A binder to this face of At1g77540, an acetyltransferase from a flowering plant, has a mixed chemical problem to solve. The helices and loops of the site set nonpolar side chains among charged and hydroxyl-bearing ones, and covering the former risks stripping water from the latter. The binder here is a nanobody, numbered sequentially along its chain. All structures and effects on binding are computed predictions, not measurements.

Target sequence: MTNTAATTEAKMATEPPKIVWNEGKRRFETEDHEAFIEYKMRNNGKVMDLVHTYVPSFKRGLGLASHLCVAAFEHASSHSISIIPSCSYVSDTFLPRNPSWKPLIHSEVFKSSI

Starting nanobody: QVQLVESGGGLVQAGGSLRLSCAASGFTLKFYYTGWYRQAPGKEREFVAAIDPADGSTYYADSVKGRFTISRDNAKNTVYLQMNSLKPEDTAVYYCAVGTADDPGSIFLYYYWGQGTQVTVSS

Modelled complex:
């Protein structure tokens, strides 16, 4: 990574957003249900495939997409679940900017299709 | 139980030094951007310093560059702030925080916060 973050202002909300696990809808979401990251479980629950991240436009710029990813990755880590980053936000934005989470990524070989 | 606990604050004369510590329990700091914010009475919290979990790059507010140094000890699950050449305007409650990089060039430090430690710099 270039030293772009050295010129960057860190941002803080006065109250951290709370992310809750909605197992019935297979997602992690804000309490108001307006932003979420959806998953599919694979390999008898040992692999979490992150398939869709949604943050409505009026909630963007607040770090919610990355916070949703962290909630999913922390859940996976604490339950010995590995991650497939099928969602383009996770693969193309979150992981390149937060590479410390890459060790939780599942090897691509466990299956070839959905 | 997830916690961040700050320590090392106190009263110090202008020009002096303090070292703040922030110990994490219940989660692993090595995954997170970790940093410090401060809040003086009647003011909003402001960013002080952060450290990148992957490569150890550090970031500072202009008001503290050259005087403060952030560091991390992953084995102790702890982040530090060394504060030198302290000024009365550094008087504030200092908070440790964790977060991620999300927007281009933006770091959000707010997922977990400590209770804060008071730093008071007398003239």
């Amino acid at each position: 990574m270039t030293n772009t973050a050295a010129t960057t202002e860190a941002k803080m909300a006065t109250e951290p957003p709370k992310i809750v696990w909605n197992e019935g809808k297979r997602r992690f979401e804000t309490e108001d249900h307006e932003a979420f990251i959806e998953y599919k479980m694979r390999n008898n629950g040992k692999v979490m495939d992150l398939v869709h991240t949604y943050v409505p436009s009026f909630k963007r710029g607040l770090g919610l997409a990355s916070h949703l990813c962290v909630a999913a990755f922390e859940h996976a880590s604490s339950h010995s679940i590995s991650i497939i980053p099928s969602c383009s936000y996770v693969s193309d934005t979150f992981l390149p900017r937060n590479p410390s989470w890459k060790p939780l990524i599942h090897s691509e070989v466990f299956k070839s299709s959905i | 139980q997830v916690q961040l606990v700050e320590s090392g604050g106190g009263l110090v004369q202008a020009g002096g030094s303090l070292r703040l510590s922030c110990a994490a329990s219940g989660f692993t700091l090595k995954f997170y951007y970790t940093g410090w914010y401060r809040q003086a009475p009647g003011k909003e919290r402001e960013f002080v310093a952060a450290i990148d979990p992957a490569d150890g790059s550090t970031y500072y507010a202009d008001s503290v560059k050259g005087r403060f140094t952030i560091s991390r000890d992953n084995a102790k699950n702890t982040v530090y702030l060394q504060m030198n050449s302290l000024k009365p305007e550094d008087t504030a409650v200092y908070y440790c925080a964790v977060g991620t990089a999300d927007d281009p060039g933006s770091i959000f430090l707010y997922y977990y916060w400590g209770q804060g430690t008071q730093v008071t710099v007398s003239s």

At the outset, the nanobody's CDR1 loop lies against target Val70, Glu74, Trp101 and Leu104, while CDR3 reaches target Ser66, His67, Tyr89, Arg97 and Asn98. Each step makes replacements in the best design so far, called the reference. Residues belong to the nanobody unless labeled as the target's.

## Step 1: positions 107 and 111

The first pair is Ile107→Arg + Tyr111→Arg. Ile107 only grazes the target's N-terminal segment, whereas Tyr111 rests on target His67 and hydrogen-bonds to its backbone and to target Ser66. The verdict is a large predicted loss, and the starting design remains the reference.

The variant has no reliable docking position. Losing the tyrosine's ring and hydroxyl may be the cause, but the two replacements cannot be separated.

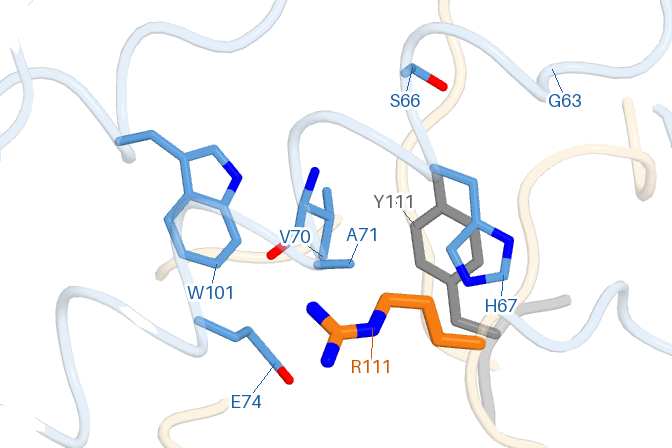
Tyr111→Arg, laid onto the earlier pose near target Ser66, His67 and Glu74, with the old side chain gray, the new one orange and target residues blue. The close-ups each come from a single predicted structure, whose polar contacts are dashed; a bond that most other predictions lack is treated as absent in the text.

## Step 2: positions 100 and 107

Thr100 hydrogen-bonds to target Ser66 and touches target Asn98, while Ile107 is again peripheral. If you make Thr100→Phe + Ile107→Arg, predicted binding goes up, and this variant becomes the reference.

Phe100 lies against target Ser66, His67 and Val70, while Arg107 finds no lasting partner. The pose shifts: Tyr112 reaches target Pro16 and the Thr28 backbone bonds to target Glu74, but Asp102 loses its bond to target Tyr89. A ring covering the helix surface plausibly repays the lost threonine bond, although Arg107 may contribute indirectly.

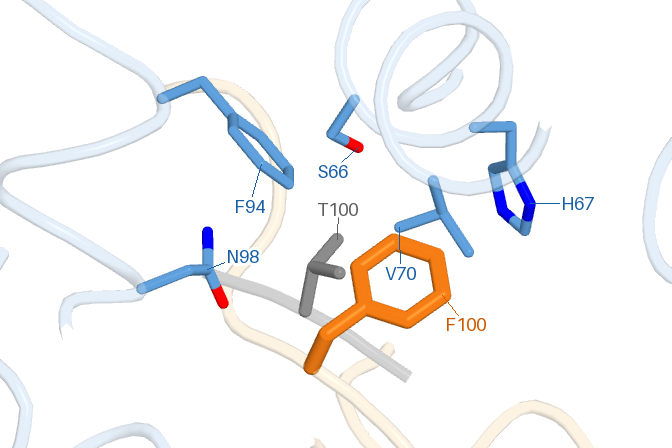
Thr100→Phe beside target Ser66, His67, Val70 and Asn98.

## Step 3: positions 106 and 112

What is modeled next is Ser106→Thr + Tyr112→Phe, at a serine with no steady contact and a tyrosine resting on target Pro16. The pair appears to impair binding severely and is dropped.

Phe112 still meets that proline and Thr106 remains free, but the nanobody moves, separating Ala54 from target Pro99 and Trp113 from target Met12. The local contacts do not explain so large a penalty.

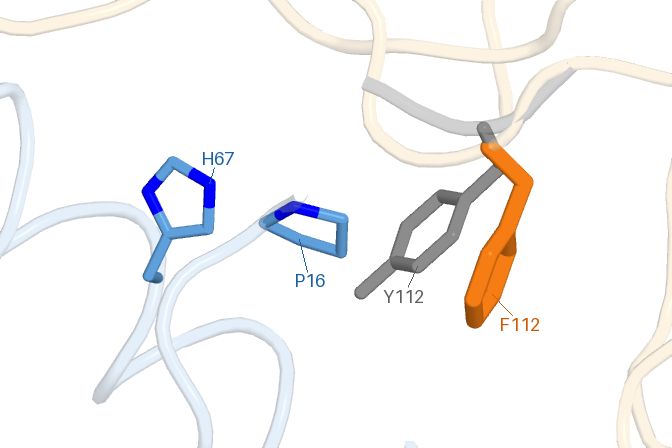
Tyr112→Phe with target Pro16 and His67.

## Step 4: positions 103 and 108

Asp103 sits against target Tyr89, and Phe108 brushes target Lys11. Asp103→Phe + Phe108→Leu is judged a predicted loss, so the reference stands.

Phe103 leaves target Tyr89 and only skims target Gly61, Gly63 and Arg97, while Leu108 stays marginal. Asp102 gains a bond to target Ser66, but Thr28 loses its bond to target Glu74. The new ring seems to find no surface that compensates for the aspartate's contact.

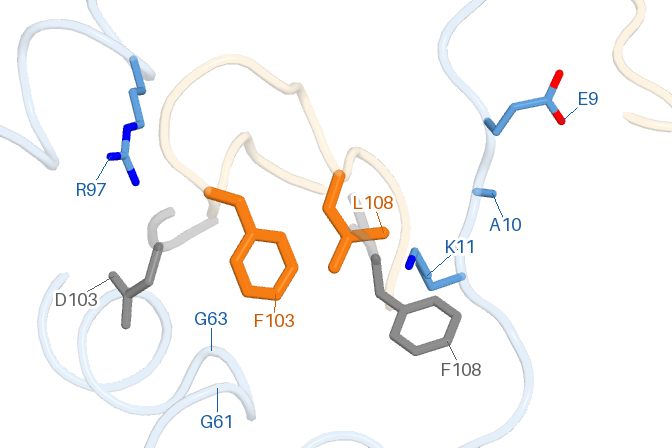
Asp103→Phe + Phe108→Leu, with the old binder laid onto the new pose, near target Lys11, Gly61, Gly63 and Arg97.

## Step 5: positions 100 and 109

Phe100 covers target Ser66, His67 and Val70, and Leu109 has no regular partner. With Phe100→Asn + Leu109→Phe, expected binding falls sharply, and neither is kept.

No convincing complex emerges. A small polar amide would cover target Val70 poorly, which is a likely but unisolated cause.

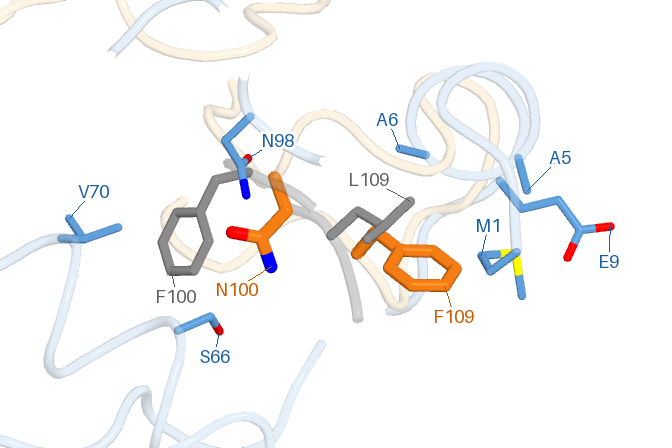
Phe100→Asn + Leu109→Phe, laid onto the earlier pose, with target Glu9, Ser66, Val70 and Asn98.

## Step 6: positions 103 and 104

Asp103→Glu + Pro104→Lys alters the aspartate beside target Tyr89 and a proline that scarcely reaches target Arg97. In the model it enhances binding, and both replacements enter the reference.

Glu103 hydrogen-bonds to target Tyr89 and the target Ser66 backbone, touches target Gly63, and bonds through its own backbone to target Arg97. Lys104 meets target Gly61. The extra methylene probably brings the carboxylate within reach of its partners, though removing proline may also let the loop adjust.

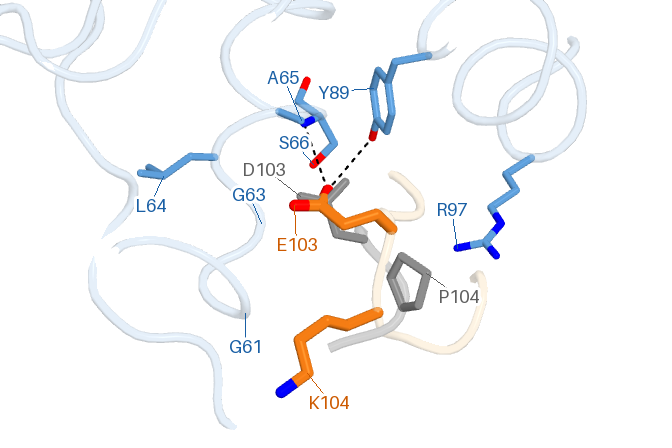
Asp103→Glu + Pro104→Lys among target Gly61, Gly63, Ser66, Tyr89 and Arg97.

## Step 7: positions 27, 31, 109 and 112

This step combines Phe27→Leu + Phe31→Arg + Leu109→Asn + Tyr112→Trp. Phe31 nestles against target Ser77, Trp101 and Leu104. Phe27 grazes target Glu74, Leu109 touches target Lys11, and Tyr112 touches target Pro16. The prediction is a large loss, and the set is discarded.

The nanobody cannot be placed with confidence. A charged group on the greasy patch formed by target Trp101 and Leu104 is the chief suspect among the four.

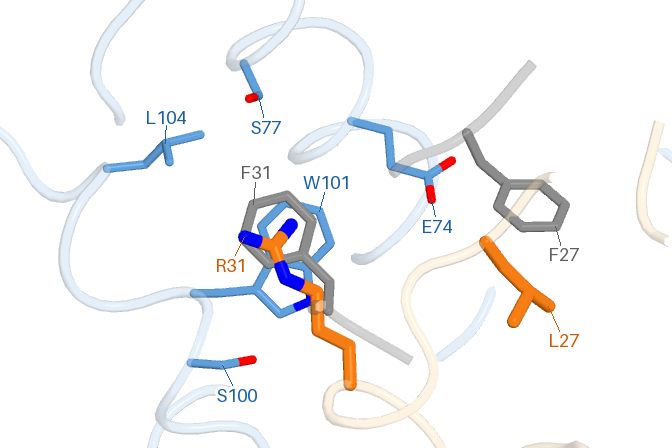
Phe31→Arg + Phe27→Leu near target Glu74, Ser77, Trp101 and Leu104.

## Step 8: positions 100 and 103

Phe100 lies on the helix bearing target Val70, and Glu103 bonds to target Ser66, Tyr89 and Arg97. Make Phe100→Leu + Glu103→Ala, and computed binding drops steeply, leaving the reference unchanged.

The pose becomes uncertain. Alanine cannot form the carboxylate's bonds, and leucine offers less surface than a ring; either could be responsible.

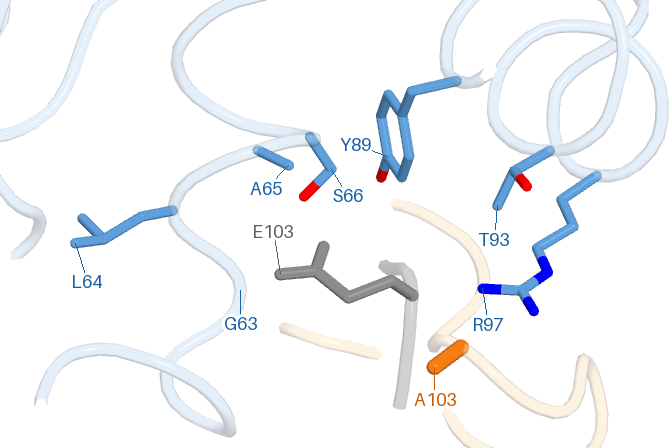
Glu103→Ala near target Gly63, Ser66, Tyr89 and Arg97.

## Step 9: positions 32, 33, 100 and 112

The model now receives Tyr32→Arg + Tyr33→His + Phe100→Trp + Tyr112→Arg. Tyr32 lies on target Val70 and Trp101 and bonds to target Glu74. Tyr33 has no steady contact by now, Phe100 shares target Val70, and Tyr112 meets target Pro16. The combination appears to impair binding greatly and is set aside.

No dependable pose results. Both rings on target Val70 change at once, which may spoil their fit, but tryptophan alone is untested.

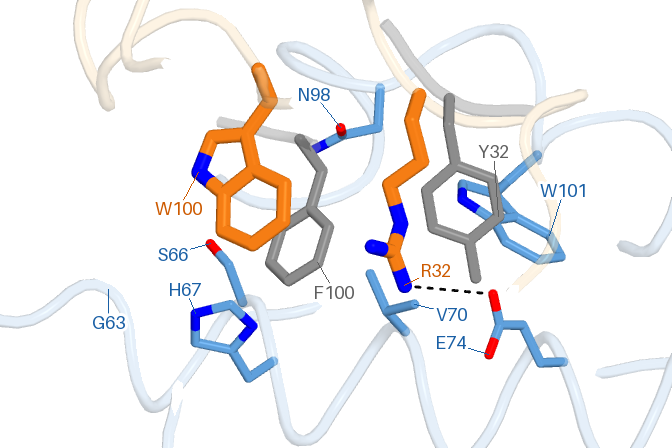
Phe100→Trp + Tyr32→Arg around target His67, Val70, Glu74 and Trp101.

## Step 10: positions 33 and 111

Tyr33→Arg + Tyr111→Leu exchanges one tyrosine without a steady partner and another that rests on target His67. The computed verdict is a heavy loss, and the reference is retained.

The docking is unresolved. Leucine may cover the histidine less well and offers no polar group, or Tyr33 may matter in ways its contacts do not show.

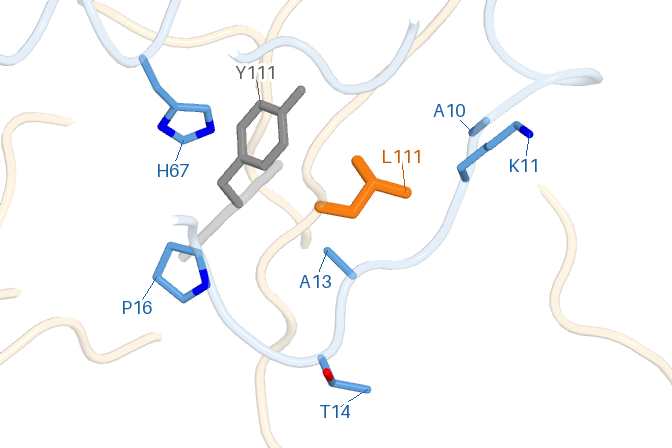
Tyr111→Leu with target Lys11, Pro16 and His67.

## Step 11: positions 59 and 111

Tyr59 in CDR2 makes no persistent contact, and Tyr111 still rests on target His67. If you make Tyr59→Arg + Tyr111→Arg, predicted binding rises, giving a new reference.

The pose shifts, and Arg111 lies along target Val70 and Ala71 and forms a salt bridge with target Glu74. Arg59 barely reaches target Met1. Leu109 settles on target Gly63 and His67, and the Phe31 backbone bonds to target Trp101, while Thr28 loses its bond to target Glu74.

Arginine plausibly suits this spot because its long stem covers nonpolar surface while its tip meets an acid. Yet the same replacement was part of the loss in step 1, so its value probably depends on the surrounding sequence, which now includes Phe100 and Glu103.

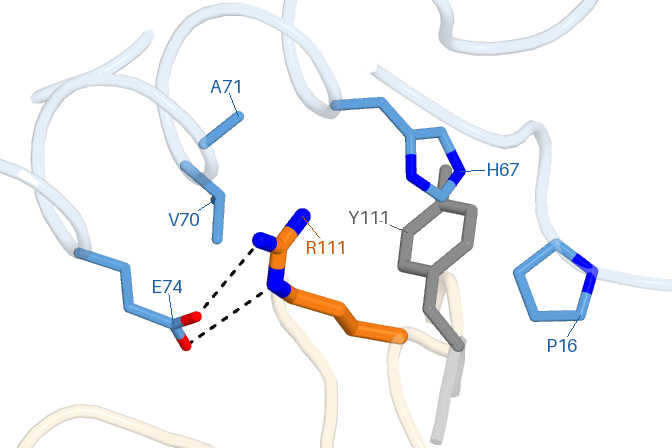
Tyr111→Arg, with the old binder laid onto the new pose, beside target His67, Val70, Ala71 and Glu74.

## Step 12: positions 32, 59, 100 and 107

Next comes Tyr32→Met + Arg59→Tyr + Phe100→Leu + Arg107→Leu. Tyr32 and Phe100 share target Val70, Tyr32 bonds to target Glu74, and Arg59 is peripheral. Arg107 now touches target Thr7 and bonds to the target Gly61 backbone. Modeled binding is badly impaired, and nothing carries forward.

No trustworthy complex forms. Two contacting rings and two hydrogen-bonding groups disappear together, so the likely costs cannot be apportioned.

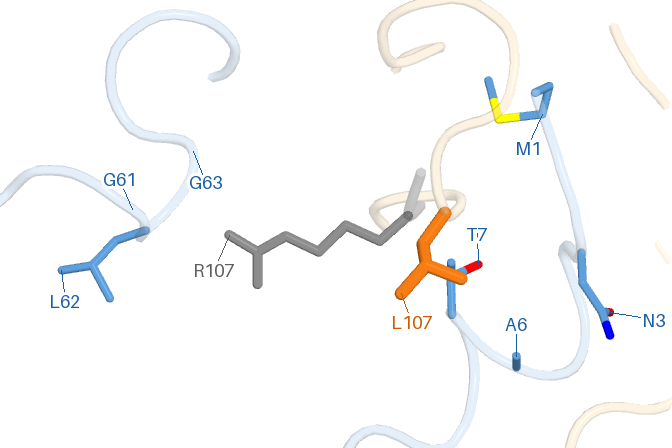
Arg107→Leu, laid onto the earlier pose, near target Thr7, Gly61 and Gly63.

## Step 13: positions 28 and 106

Thr28 just reaches target Ser77, and Ser106 just reaches target Thr7. Thr28→Leu + Ser106→Gly is rated a large predicted loss and is not adopted.

The model settles on no firm pose, which such light contacts do not explain. Glycine might loosen CDR3 in this sequence.

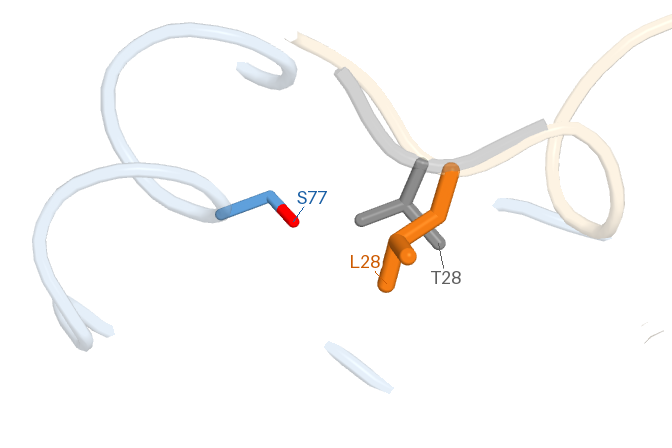
Thr28→Leu, laid onto the earlier pose, beside target Ser77.

## Step 14: positions 102 and 106

Asp102 lightly touches target Ser66 and Arg97, and Ser106 brushes target Thr7. With Asp102→Asn + Ser106→Ala, predicted binding goes far down, so the reference holds.

Both new residues remain marginal. Elsewhere, Glu103 regains target Gly63, but Phe31 loses its bond to target Trp101, Arg111 leaves target Ala71, and Tyr112 no longer rests on target Glu74. Removing a negative charge near target Arg97 may contribute, as may a change in loop shape.

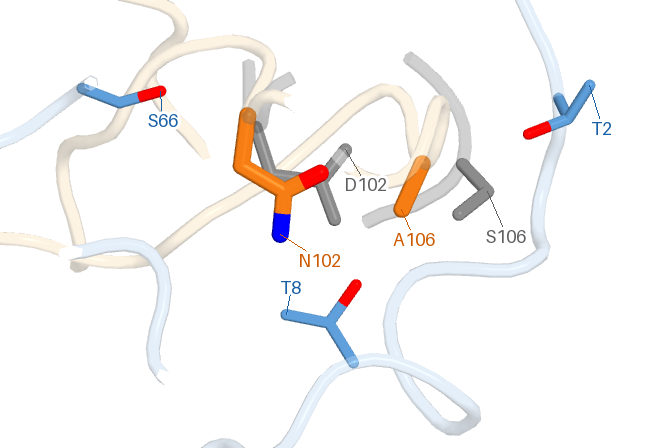
Asp102→Asn + Ser106→Ala with target Thr2, Thr8 and Ser66.

## Step 15: positions 103, 104, 107 and 109

What is modeled here is Glu103→Asp + Lys104→Pro + Arg107→Pro + Leu109→Gly. Glu103 contacts target Tyr89 and Arg97, Lys104 grazes target Arg97, Arg107 bonds to target Gly61, and Leu109 covers target Gly63 and His67. The set appears to weaken binding greatly and is rejected.

Its placement is unreliable. Besides reversing step 6, it removes two contacting side chains, and the prolines and glycine probably reshape CDR3.

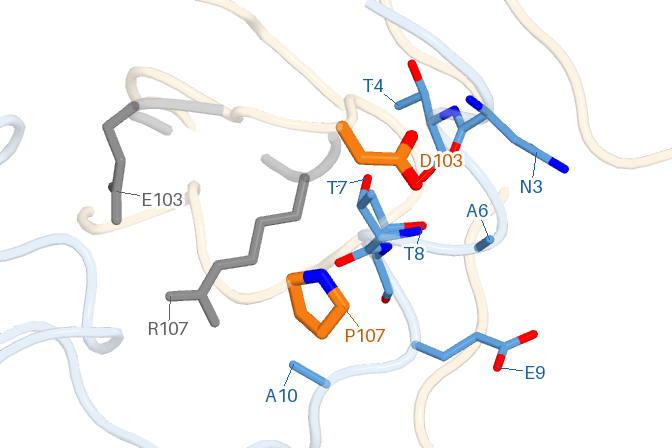
Glu103→Asp + Arg107→Pro, laid onto the earlier pose, near target Ala6, Thr7 and Glu9.

## Step 16: positions 33 and 101

Tyr33→Met + Ala101→Thr changes a tyrosine that skims target Asn98 and an alanine that fits against target Arg97 and bonds through its backbone to target Asn98. The call is a large predicted loss, and the reference stays.

Thr101 keeps that bond and adds one to the target Arg97 backbone, while Met33 has no steady contact. However, the pose shifts, parting Arg111 from target Ala71 and Arg45 from target Met12, and breaking the Phe31 bond to target Trp101. A new hydrogen bond apparently cannot offset a poorer overall fit.

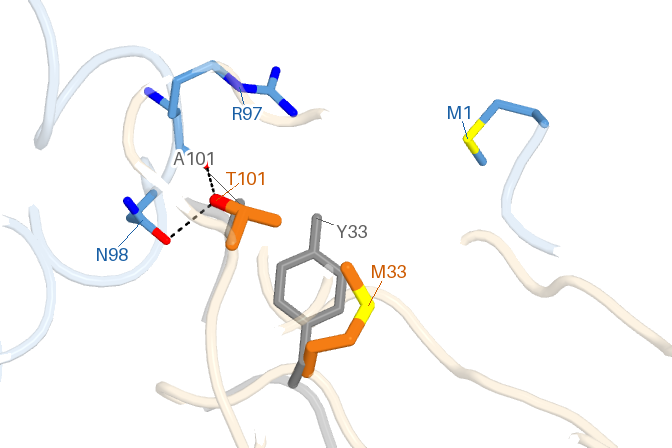
Ala101→Thr + Tyr33→Met with target Met1, Arg97 and Asn98.

## Step 17: positions 28, 34, 105 and 106

Thr28 grazes target Ser77, Thr34 has no steady contact, Gly105 brushes target Met1 and Arg97, and Ser106 brushes target Thr7. If you make Thr28→Leu + Thr34→Lys + Gly105→Tyr + Ser106→Gly, predicted binding goes up, and all four join the reference.

Tyr105 rests against target Arg97, while the other three make little or no contact. In the shifted pose, Asp102 takes over the backbone bond to target Arg97 from Glu103, which again bonds to target Tyr89.

Since Thr28→Leu + Ser106→Gly fared poorly in step 13, the rescue comes from adding Lys34, Tyr105 or both. Tyr105 is the likelier contributor, because aromatic rings pair well with arginine side chains.

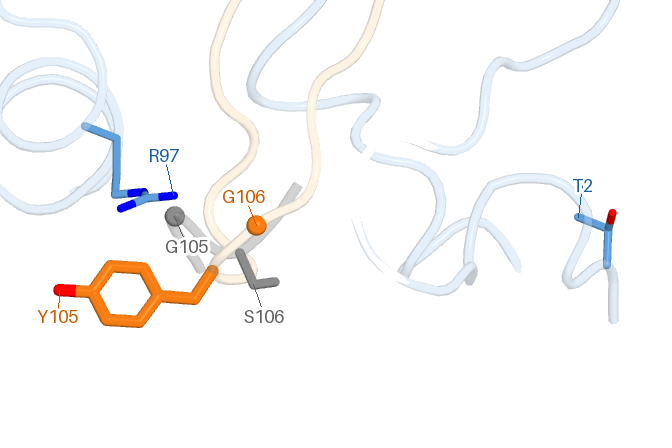
Gly105→Tyr + Ser106→Gly with target Thr2 and Arg97.

## What the target asks of a binder

The best design is that of step 17, which also carries the replacements from steps 2, 6 and 11. Its interface is confidently modeled, and it is predicted to bind far better than the starting nanobody.

Final nanobody: QVQLVESGGGLVQAGGSLRLSCAASGFLLKFYYKGWYRQAPGKEREFVAAIDPADGSTRYADSVKGRFTISRDNAKNTVYLQMNSLKPEDTAVYYCAVGFADEKYGRFLYRYWGQGTQVTVSS

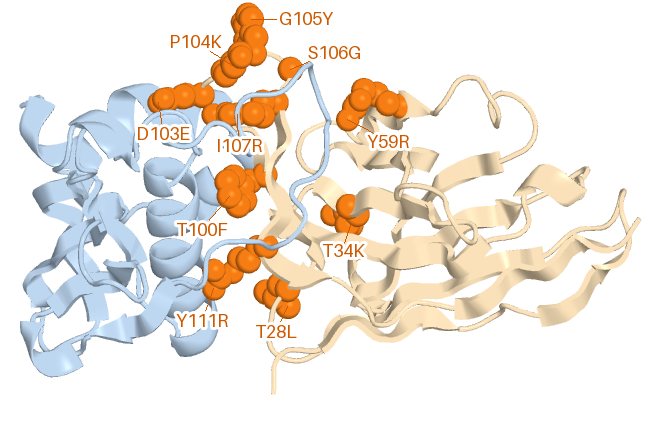
The whole final complex, with the target pale blue, the nanobody pale orange and side chains that differ from the start as orange spheres.

The predictions favor aromatic rings on the target's helical surface: Phe31 on target Trp101 and Leu104, and Tyr32 and Phe100 around target Val70. Leu109 extends this cover to target Gly63 and His67.

Around that core, they favor matched polar partners. Target Glu74 takes hydrogen bonds from Tyr32 and Tyr112 and, with the reworked CDR3, a salt bridge from Arg111. Target Tyr89 suits the long acid Glu103, and the target Gly61 backbone pairs with Arg107. Target Arg97 and Asn98 are met by a small Ala101, backbone hydrogen bonds and the ring of Tyr105.

The predictions disfavor combinations that replace the core rings, shorten the acid at 103 or make it nonpolar, or neutralize Asp102. They also counsel caution with Tyr33, since every variant altering it fared badly despite its light contact. Because replacements always came in groups, each preference is an inference that may hold only alongside the same neighbors.